Substitutions in a minibinder for PhnG

The target is the phosphonate C-P lyase system protein PhnG from Jeotgalicoccus.

Target sequence: MKRKEWSALIARYGRDEAIEFFETHKNDLDFEVISGPELGLTMVKMREHAQNSLFYIGEVLITETKIRSGQTVGVGLIKGEDETFSLALSFIDLVNKCSEFTEEFNMMIEKLSAIEDENVKERTERILQTKVSFDMMND

Starting binder sequence: GDFELIFDFSDGNEIDAYFWWDDDGELEADAEYYDAETDEWTDAYIEVILEEPGVYDVLLIVEDEDGEPVILALDFKLTFNN

Predicted starting complex, target first:
């Protein structure tokens, strides 16, 4: 599974599982924190193309962590003020690059994939129900 | 219409996410990442998922061209009232 694919699963559905993975395995691999967990701000602007207008919308908090084992760096960056999740993500990134705990990682990802499948099913049903209700109202 | 969201990071890096409506009226997006250190733009991964009528979950993930992480995940909701 590509890094962007498992990152998406973990970001959407896997906070608790990622933290548990980190807490379970953190003492079985030598690593050091080289940066963070650290809060940052990202400024958000919007350009609306119909009027070609640029608006300042606000700021998004992010939390970033970098860790290292040897010459391998793991990075965890997530939206919000979430130091624990950021650190867990950095550890998962590191162990994937090091090919450590591969079976345990795959088990976690399979669980998250099943959660995603259930969420897709529920979302699809919710959207179809709204559409059917609208059609009944117009008849 | 079309719109962009621009995320400016304190280190000078930037994400530019461009949104448009397809022929079925669904929200689509494409994103680019600017690396201030190299002065280069690269493609970023973006997912847009319809949660409810008028509400979209958006997830942005950025890697550099060598697969080194820059932003692992940035998620938010877009809500349209009309």

All structures and changes in binding described here are computed predictions, and none has been measured.

1. Q: What does F3N, in the binder's first strand, do to the starting design?

A: The predicted effect is negative. Binder F3 packs against target M46, a natural pairing of an aromatic ring with a hydrophobic side chain. Asparagine is smaller and polar, which may cost that packing, but the variant cannot be placed reliably enough to tell. The starting design remains the baseline.

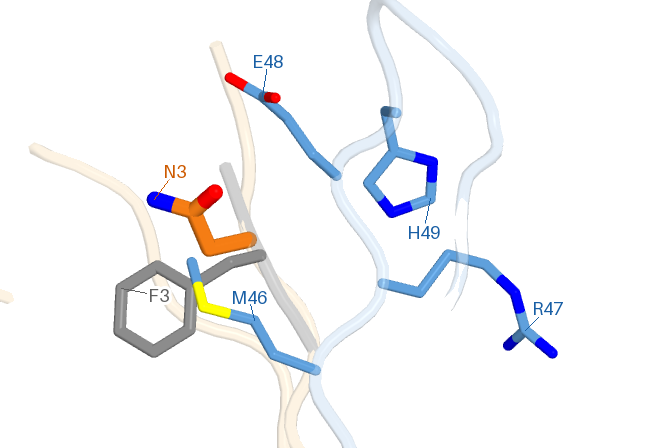
F3N beside target M46, R47, E48 and H49, with the old side chain gray, the new one orange and the target's residues blue. These views use one predicted model apiece and draw its polar contacts as dashes; the text goes by what most predictions agree on, which may be fewer bonds.

2. Q: How does Y45W, in strand 5, compare with the baseline?

A: Its predicted effect is neutral. Tryptophan lies against target K4 just as tyrosine does, and binder E63 also comes to touch that lysine. Either ring seems adequate to cover the hydrocarbon part of K4. The tyrosine stays.

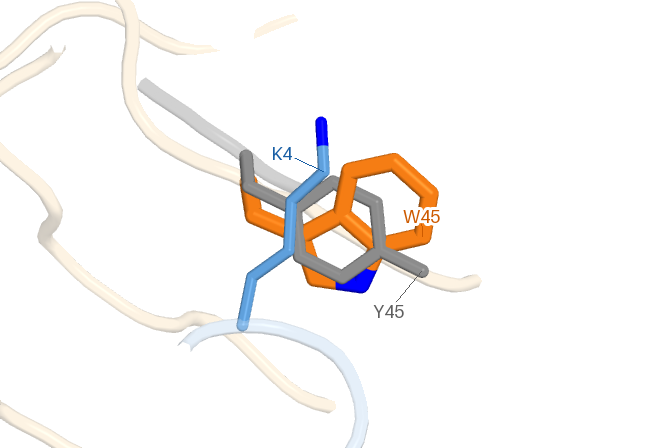
Y45W next to target K4.

3. Q: What happens with E4D/I71F, in strands 1 and 7?

A: Together they have a positive predicted effect. The shorter D4 gives up the salt bridge and packing with target R47 but keeps the backbone hydrogen bond. Where I71 packs on target L77, F71 reaches the helical residues S7, I10 and L89 and pairs with the L77 backbone. Filling this largely hydrophobic space is a plausible gain, though neither substitution is tested alone. Both enter the baseline.

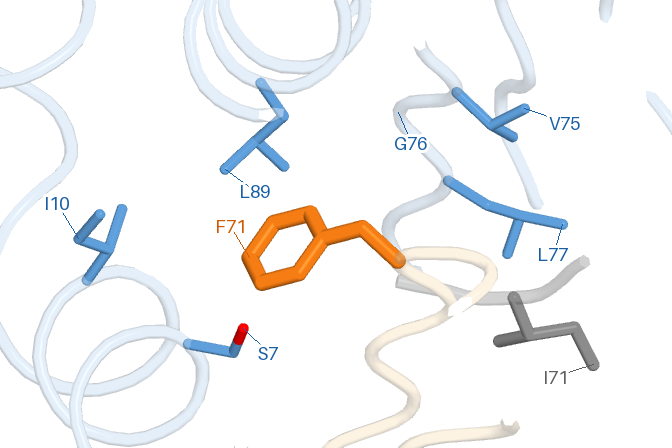
I71F among target S7, I10, L77 and L89, with the old binder laid onto the new pose.

4. Q: And D2E/E47K, in the opening loop and strand 5?

A: The predicted effect of this pair is negative. E2 keeps the backbone bond and packing that D2 makes with target H49. K47 exchanges a salt bridge to target R12 for one to target E116, while binder I49 and L59 lose packing. A positive charge near R12 may be unwelcome, but the two substitutions cannot be separated. Neither is kept.

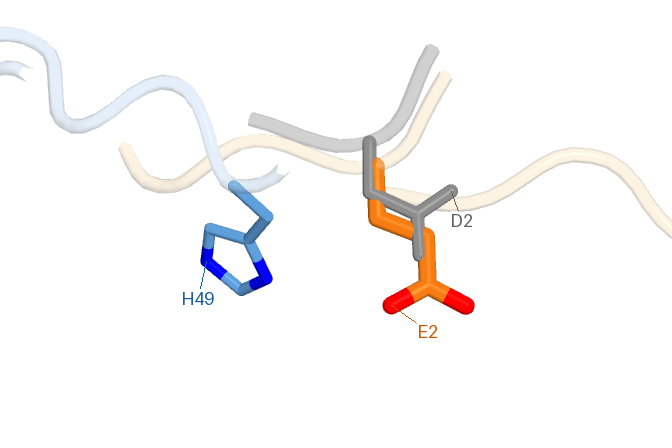
D2E beside target H49.

5. Q: What comes of S10Q/A73M, in the loop after strand 1 and in strand 7?

A: This variant has a positive predicted effect and becomes the baseline. S10 only grazes target L41, whereas Q10 packs against it and hydrogen-bonds to its backbone. M73 retains alanine's backbone pairing with target L77 and K79 and extends a flexible, nonpolar side chain to target A11, I78 and L89. Either addition could contribute.

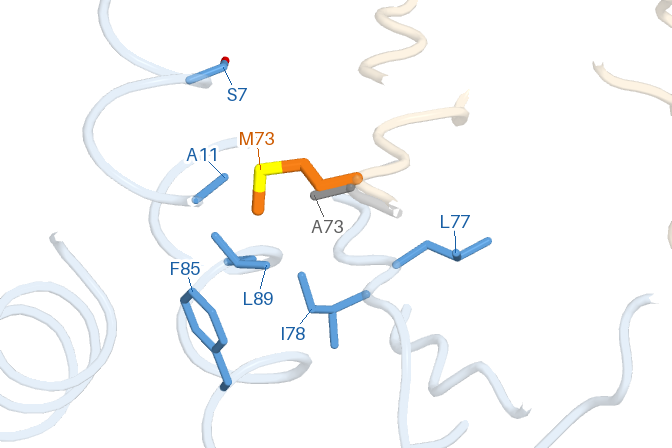
A73M among target S7, A11, L77, I78, F85 and L89.

6. Q: How does the binder respond to F3E in strand 1?

A: The predicted effect is strongly negative, and F3 stays. Glutamate makes only glancing contact with target M46, and binder Y18 loses its packing on target H49. A new salt bridge from binder D4 to target R47 does not make up the loss. Together with F3N, this suggests that the position needs a hydrophobic side chain.

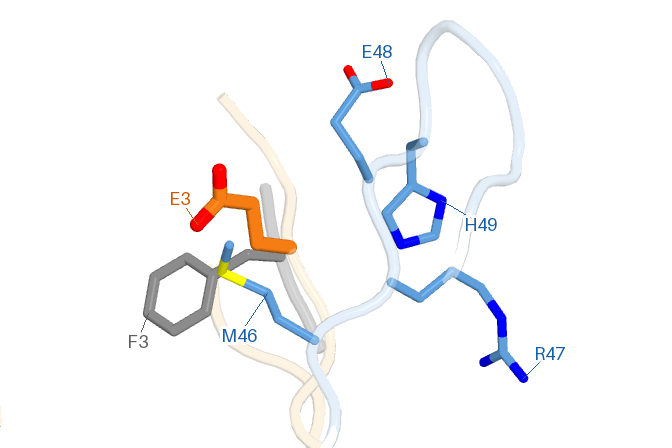
F3E near target M46, R47, E48 and H49.

7. Q: What is the effect of L50V/P69Q, in strand 5 and the loop before strand 7?

A: It is predicted to be negative, so both are dropped. V50 preserves leucine's contacts with target R123 and I127. Proline's ring rests on target V73 and V75, but the polar Q69 hardly engages the target, and binder F71 loses its backbone bond to target L77. The loop may be less well seated, although L50V could share responsibility.

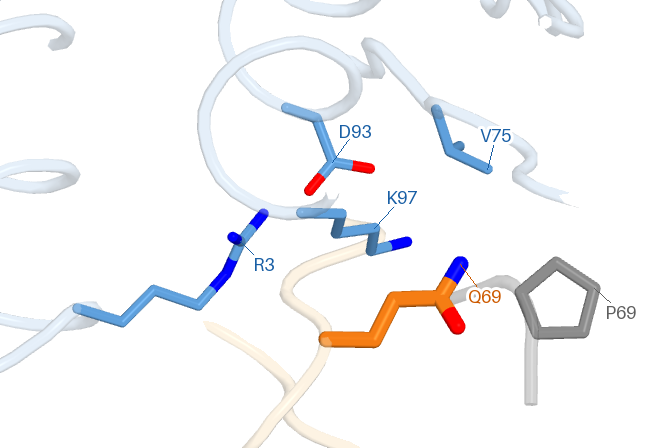
P69Q near target R3, V75, D93 and K97, with the old binder laid onto the new pose.

8. Q: How does D8V, in strand 1, fare?

A: Here the predicted effect is neutral. Valine keeps the backbone hydrogen bond to target M43 and replaces the salt bridge to target K45 with packing on M43. The exchange appears to be even, perhaps because the strand pairing matters more than either side chain. The baseline retains D8.

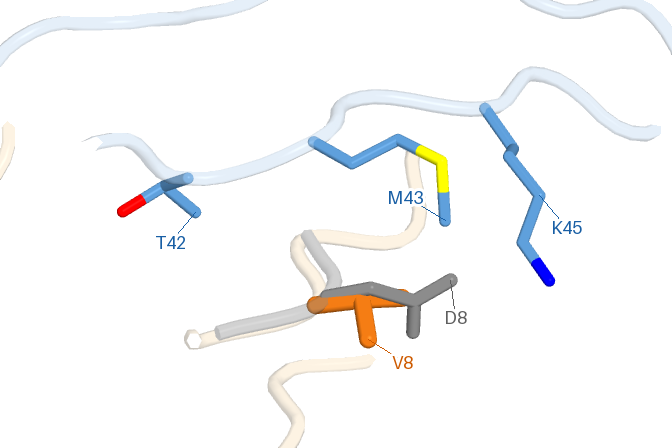
D8V beside target T42, M43 and K45.

9. Q: What does E47Q do in strand 5?

A: Binding is predicted to stay about the same. The salt bridge to target R12 becomes a hydrogen bond, and binder L50 loses its backbone bond to target R123. A neutral partner seems to serve the arginine about as well as an acidic one, while lysine, in variant 4, does not pair with it. E47 stays.

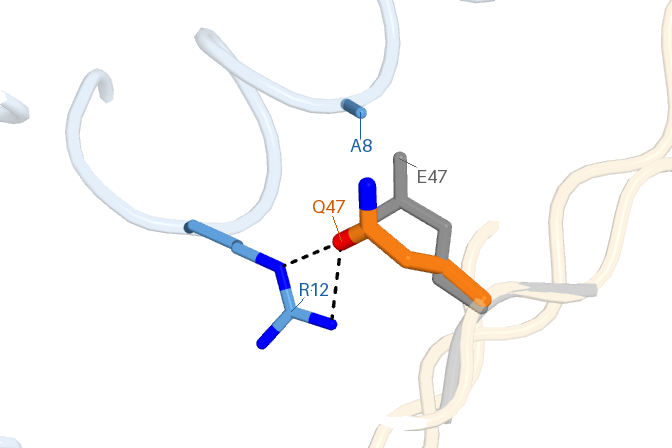
E47Q near target A8 and R12.

10. Q: What follows from L72K, in strand 7?

A: A positive predicted effect follows, and K72 joins the baseline. Leucine packs on target L77. Lysine keeps that contact through its long hydrocarbon stem, adds target V75, and forms a salt bridge with target E64. The position seems to suit a side chain that is nonpolar at the base and charged at the tip. Binder E63 also gains a salt bridge to target K4.

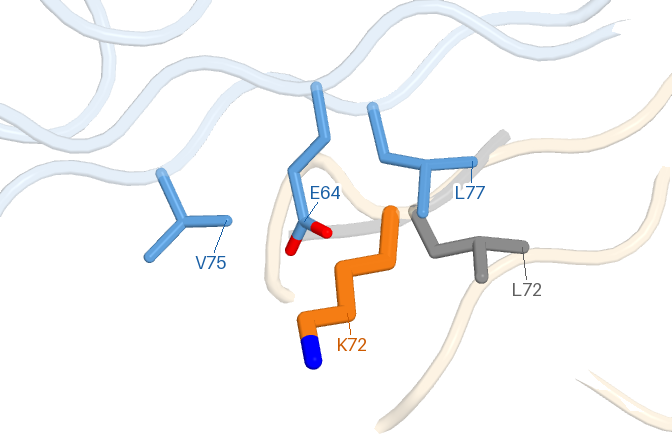
L72K with target E64, V75 and L77.

11. Q: How does V58S, in strand 6, compare?

A: The predicted effect is negative, and V58 is retained. Both valine and serine lie at the very edge of contact with target R12, so the interface does not explain the result. Valine favors β-strands, and replacing it may weaken the binder's own fold.

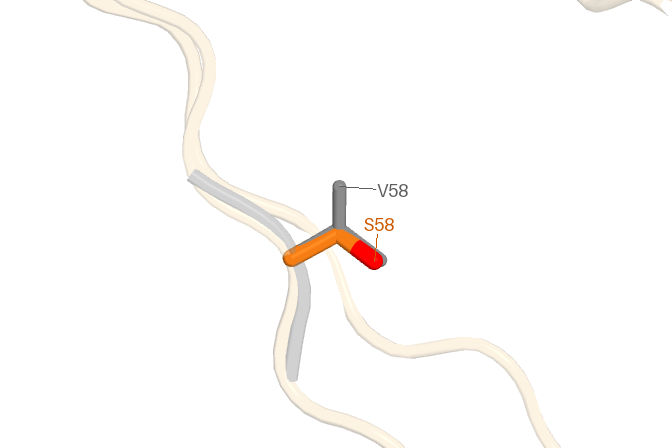
V58S, with no target residue close enough to be drawn.

12. Q: What about I6W, in strand 1?

A: This substitution has a negative predicted effect and is not kept. Tryptophan makes the same backbone bond and packing with target K45 as isoleucine, so the contacts offer no explanation. A compact, β-branched residue may simply suit the paired strand better than a bulky ring.

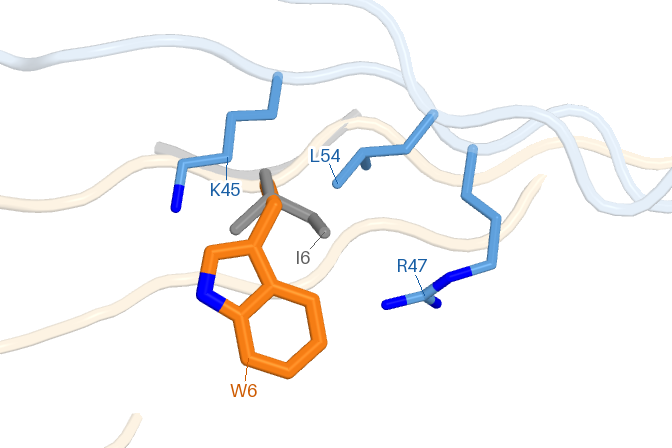
I6W near target K45, R47 and L54.

13. Q: What happens when strand 1 carries L5Y?

A: The predicted effect is negligible. Tyrosine keeps leucine's contact with target M46 and adds target V44, but binder F3 loses its packing on M46 and binder E63 its salt bridge to target K4. The gains and losses may cancel. L5 remains in the baseline.

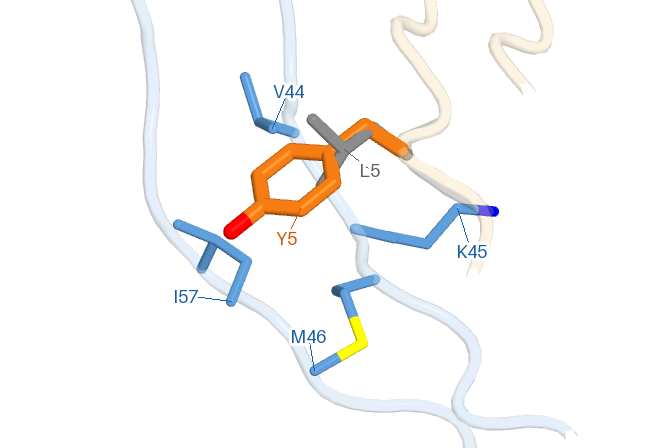
L5Y beside target V44, K45, M46 and I57.

14. Q: What does E63F do in the loop after strand 6?

A: Its predicted effect is positive, and it is carried forward. The salt bridge to target K4 gives way to a ring packed against target R3 and K4. Arginine and lysine have long stems that an aromatic face can cover, which may be worth more here than an ion pair. Other contacts shift too: binder M73 reaches target S7, Q10 loses its hydrogen bond to target L41, and binder D11 no longer sits close to the like-charged target E64.

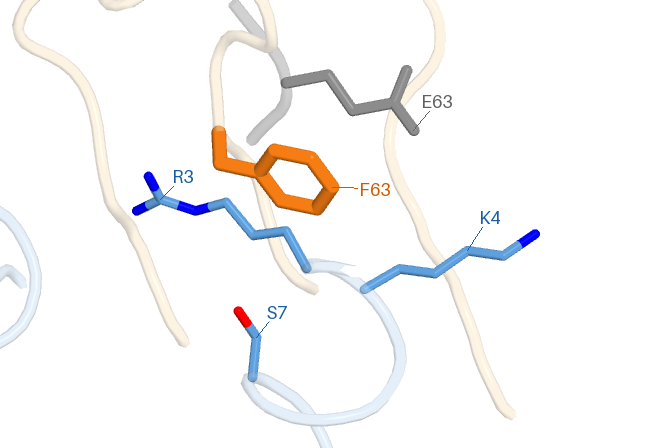
E63F next to target R3, K4 and S7.

15. Q: How does D4S/P69W, in strand 1 and the loop before strand 7, turn out?

A: For this pair the predicted effect is negative, and the baseline is unchanged. S4 preserves the hydrogen bonds to target R47 and H49. W69 gives up proline's packing on target V73 and makes a backbone bond to target K97. As in variant 7, losing the rigid proline is a possible cause, but it is not isolated in either case.

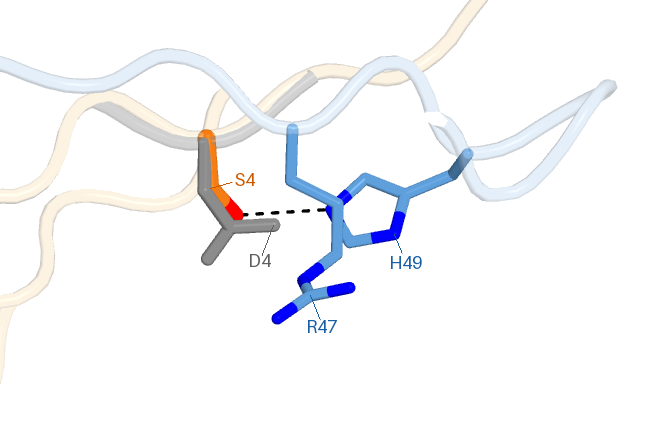
D4S beside target R47 and H49.

16. Q: What is the result of F63M, in the loop after strand 6?

A: Methionine has a negative predicted effect, so F63 stays. M63 touches target K4 but not R3, and binder M73 loses contact with target S7 and I10. Since phenylalanine outperforms both glutamate and methionine, its broad, flat ring probably matters more than hydrophobicity alone.

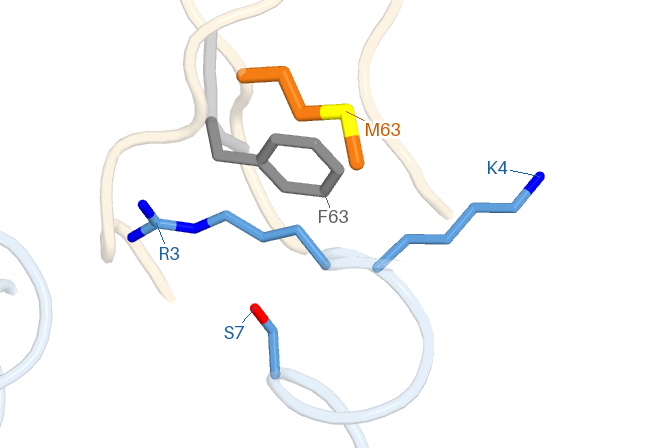
F63M near target R3, K4 and S7.

17. Q: How does L59M, in strand 6, affect the design?

A: The predicted effect comes out negative, and L59 is kept. Both side chains pack on target A8, A11 and R12, and the only contact lost is between binder Q10 and target L41. That says little about the cause. Branched leucine may fit this helix surface more snugly than flexible methionine.

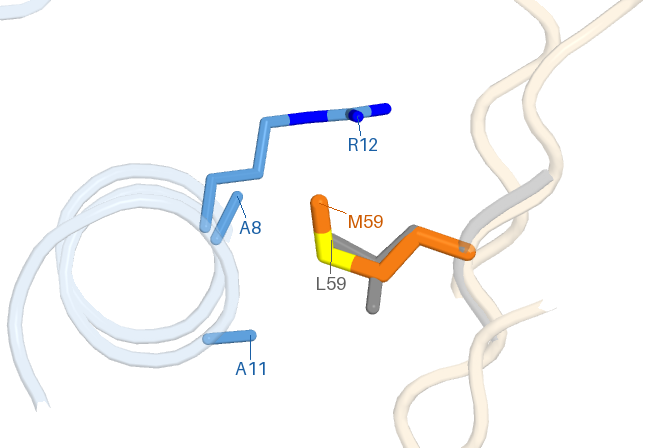
L59M against target A8, A11 and R12.

18. Q: What does I49Q do in strand 5?

A: The predicted effect is neutral. Isoleucine packs on target R12 and R123, whereas glutamine only brushes them, and binder D8 gains packing on target M43. The contact with these arginines appears to be dispensable. The baseline keeps I49.

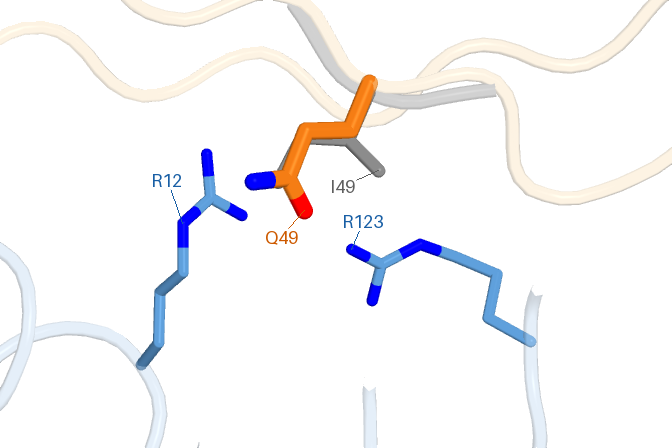
I49Q near target R12 and R123.

19. Q: What comes of F71W/L74F, both in strand 7?

A: Their joint predicted effect is negative, and neither is adopted. W71 keeps phenylalanine's contacts, adds target I92 and hydrogen-bonds to target S7. F74 extends from target K79 to T42, I62 and L77. However, binder M73, which lies between them, loses target S7 and I10. The larger rings may crowd a space that is already filled, though either could be responsible.

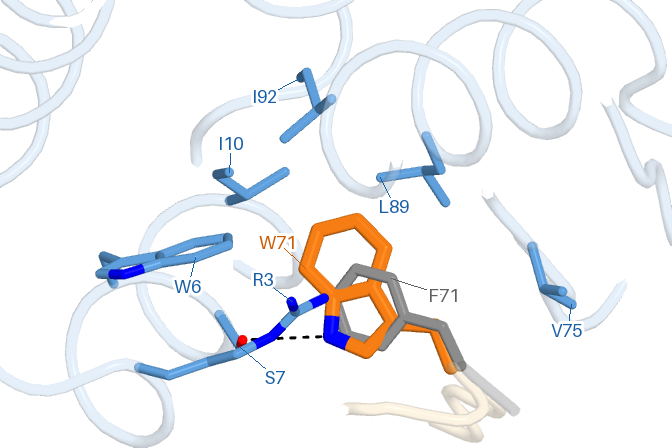
F71W among target W6, S7, I10, L89 and I92.

The best design is the baseline established by variant 14, carrying E4D/S10Q/E63F/I71F/L72K/A73M. Its predicted effect relative to the start is strongly positive, and its interface is modelled with confidence.

Final binder sequence: GDFDLIFDFQDGNEIDAYFWWDDDGELEADAEYYDAETDEWTDAYIEVILEEPGVYDVLLIVFDEDGEPVFKMLDFKLTFNN

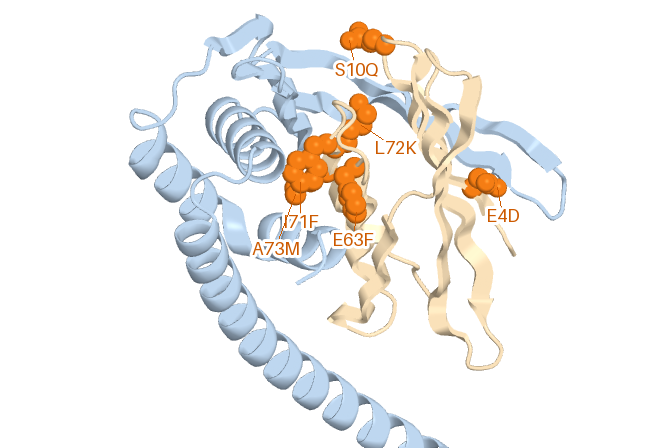
The whole final complex, with the target pale blue, the binder pale orange and the side chains that differ from the start as orange spheres.

The predictions favor a binder that pairs backbone to backbone with this target in two places: binder residues 2 to 8 along target M43 to H49, and strand 7 along target L77 to K79. In the first, they favor hydrophobic F3 against target M46 and compact I6 against target K45. In the second, they favor F71 and M73 reaching toward target S7 and L89, although each arrives with another substitution. Lysine is preferred to leucine at binder position 72, near target E64, though its salt bridge does not appear in the final model.

Along the target's first helix, the preference is for an aromatic ring at binder position 63 over target R3 and K4, and for leucine at 59 over target A8, A11 and R12. Binder positions 5, 8, 45, 47 and 49 each accept an alternative with little predicted change.

The clearest thing to avoid is a polar or charged residue at binder position 3. The predictions also disfavor tryptophan at 6, serine at 58 and methionine at 59 or 63. On the weaker evidence of paired substitutions, they caution against lysine at 47, replacing P69, and enlarging positions 71 and 74 together.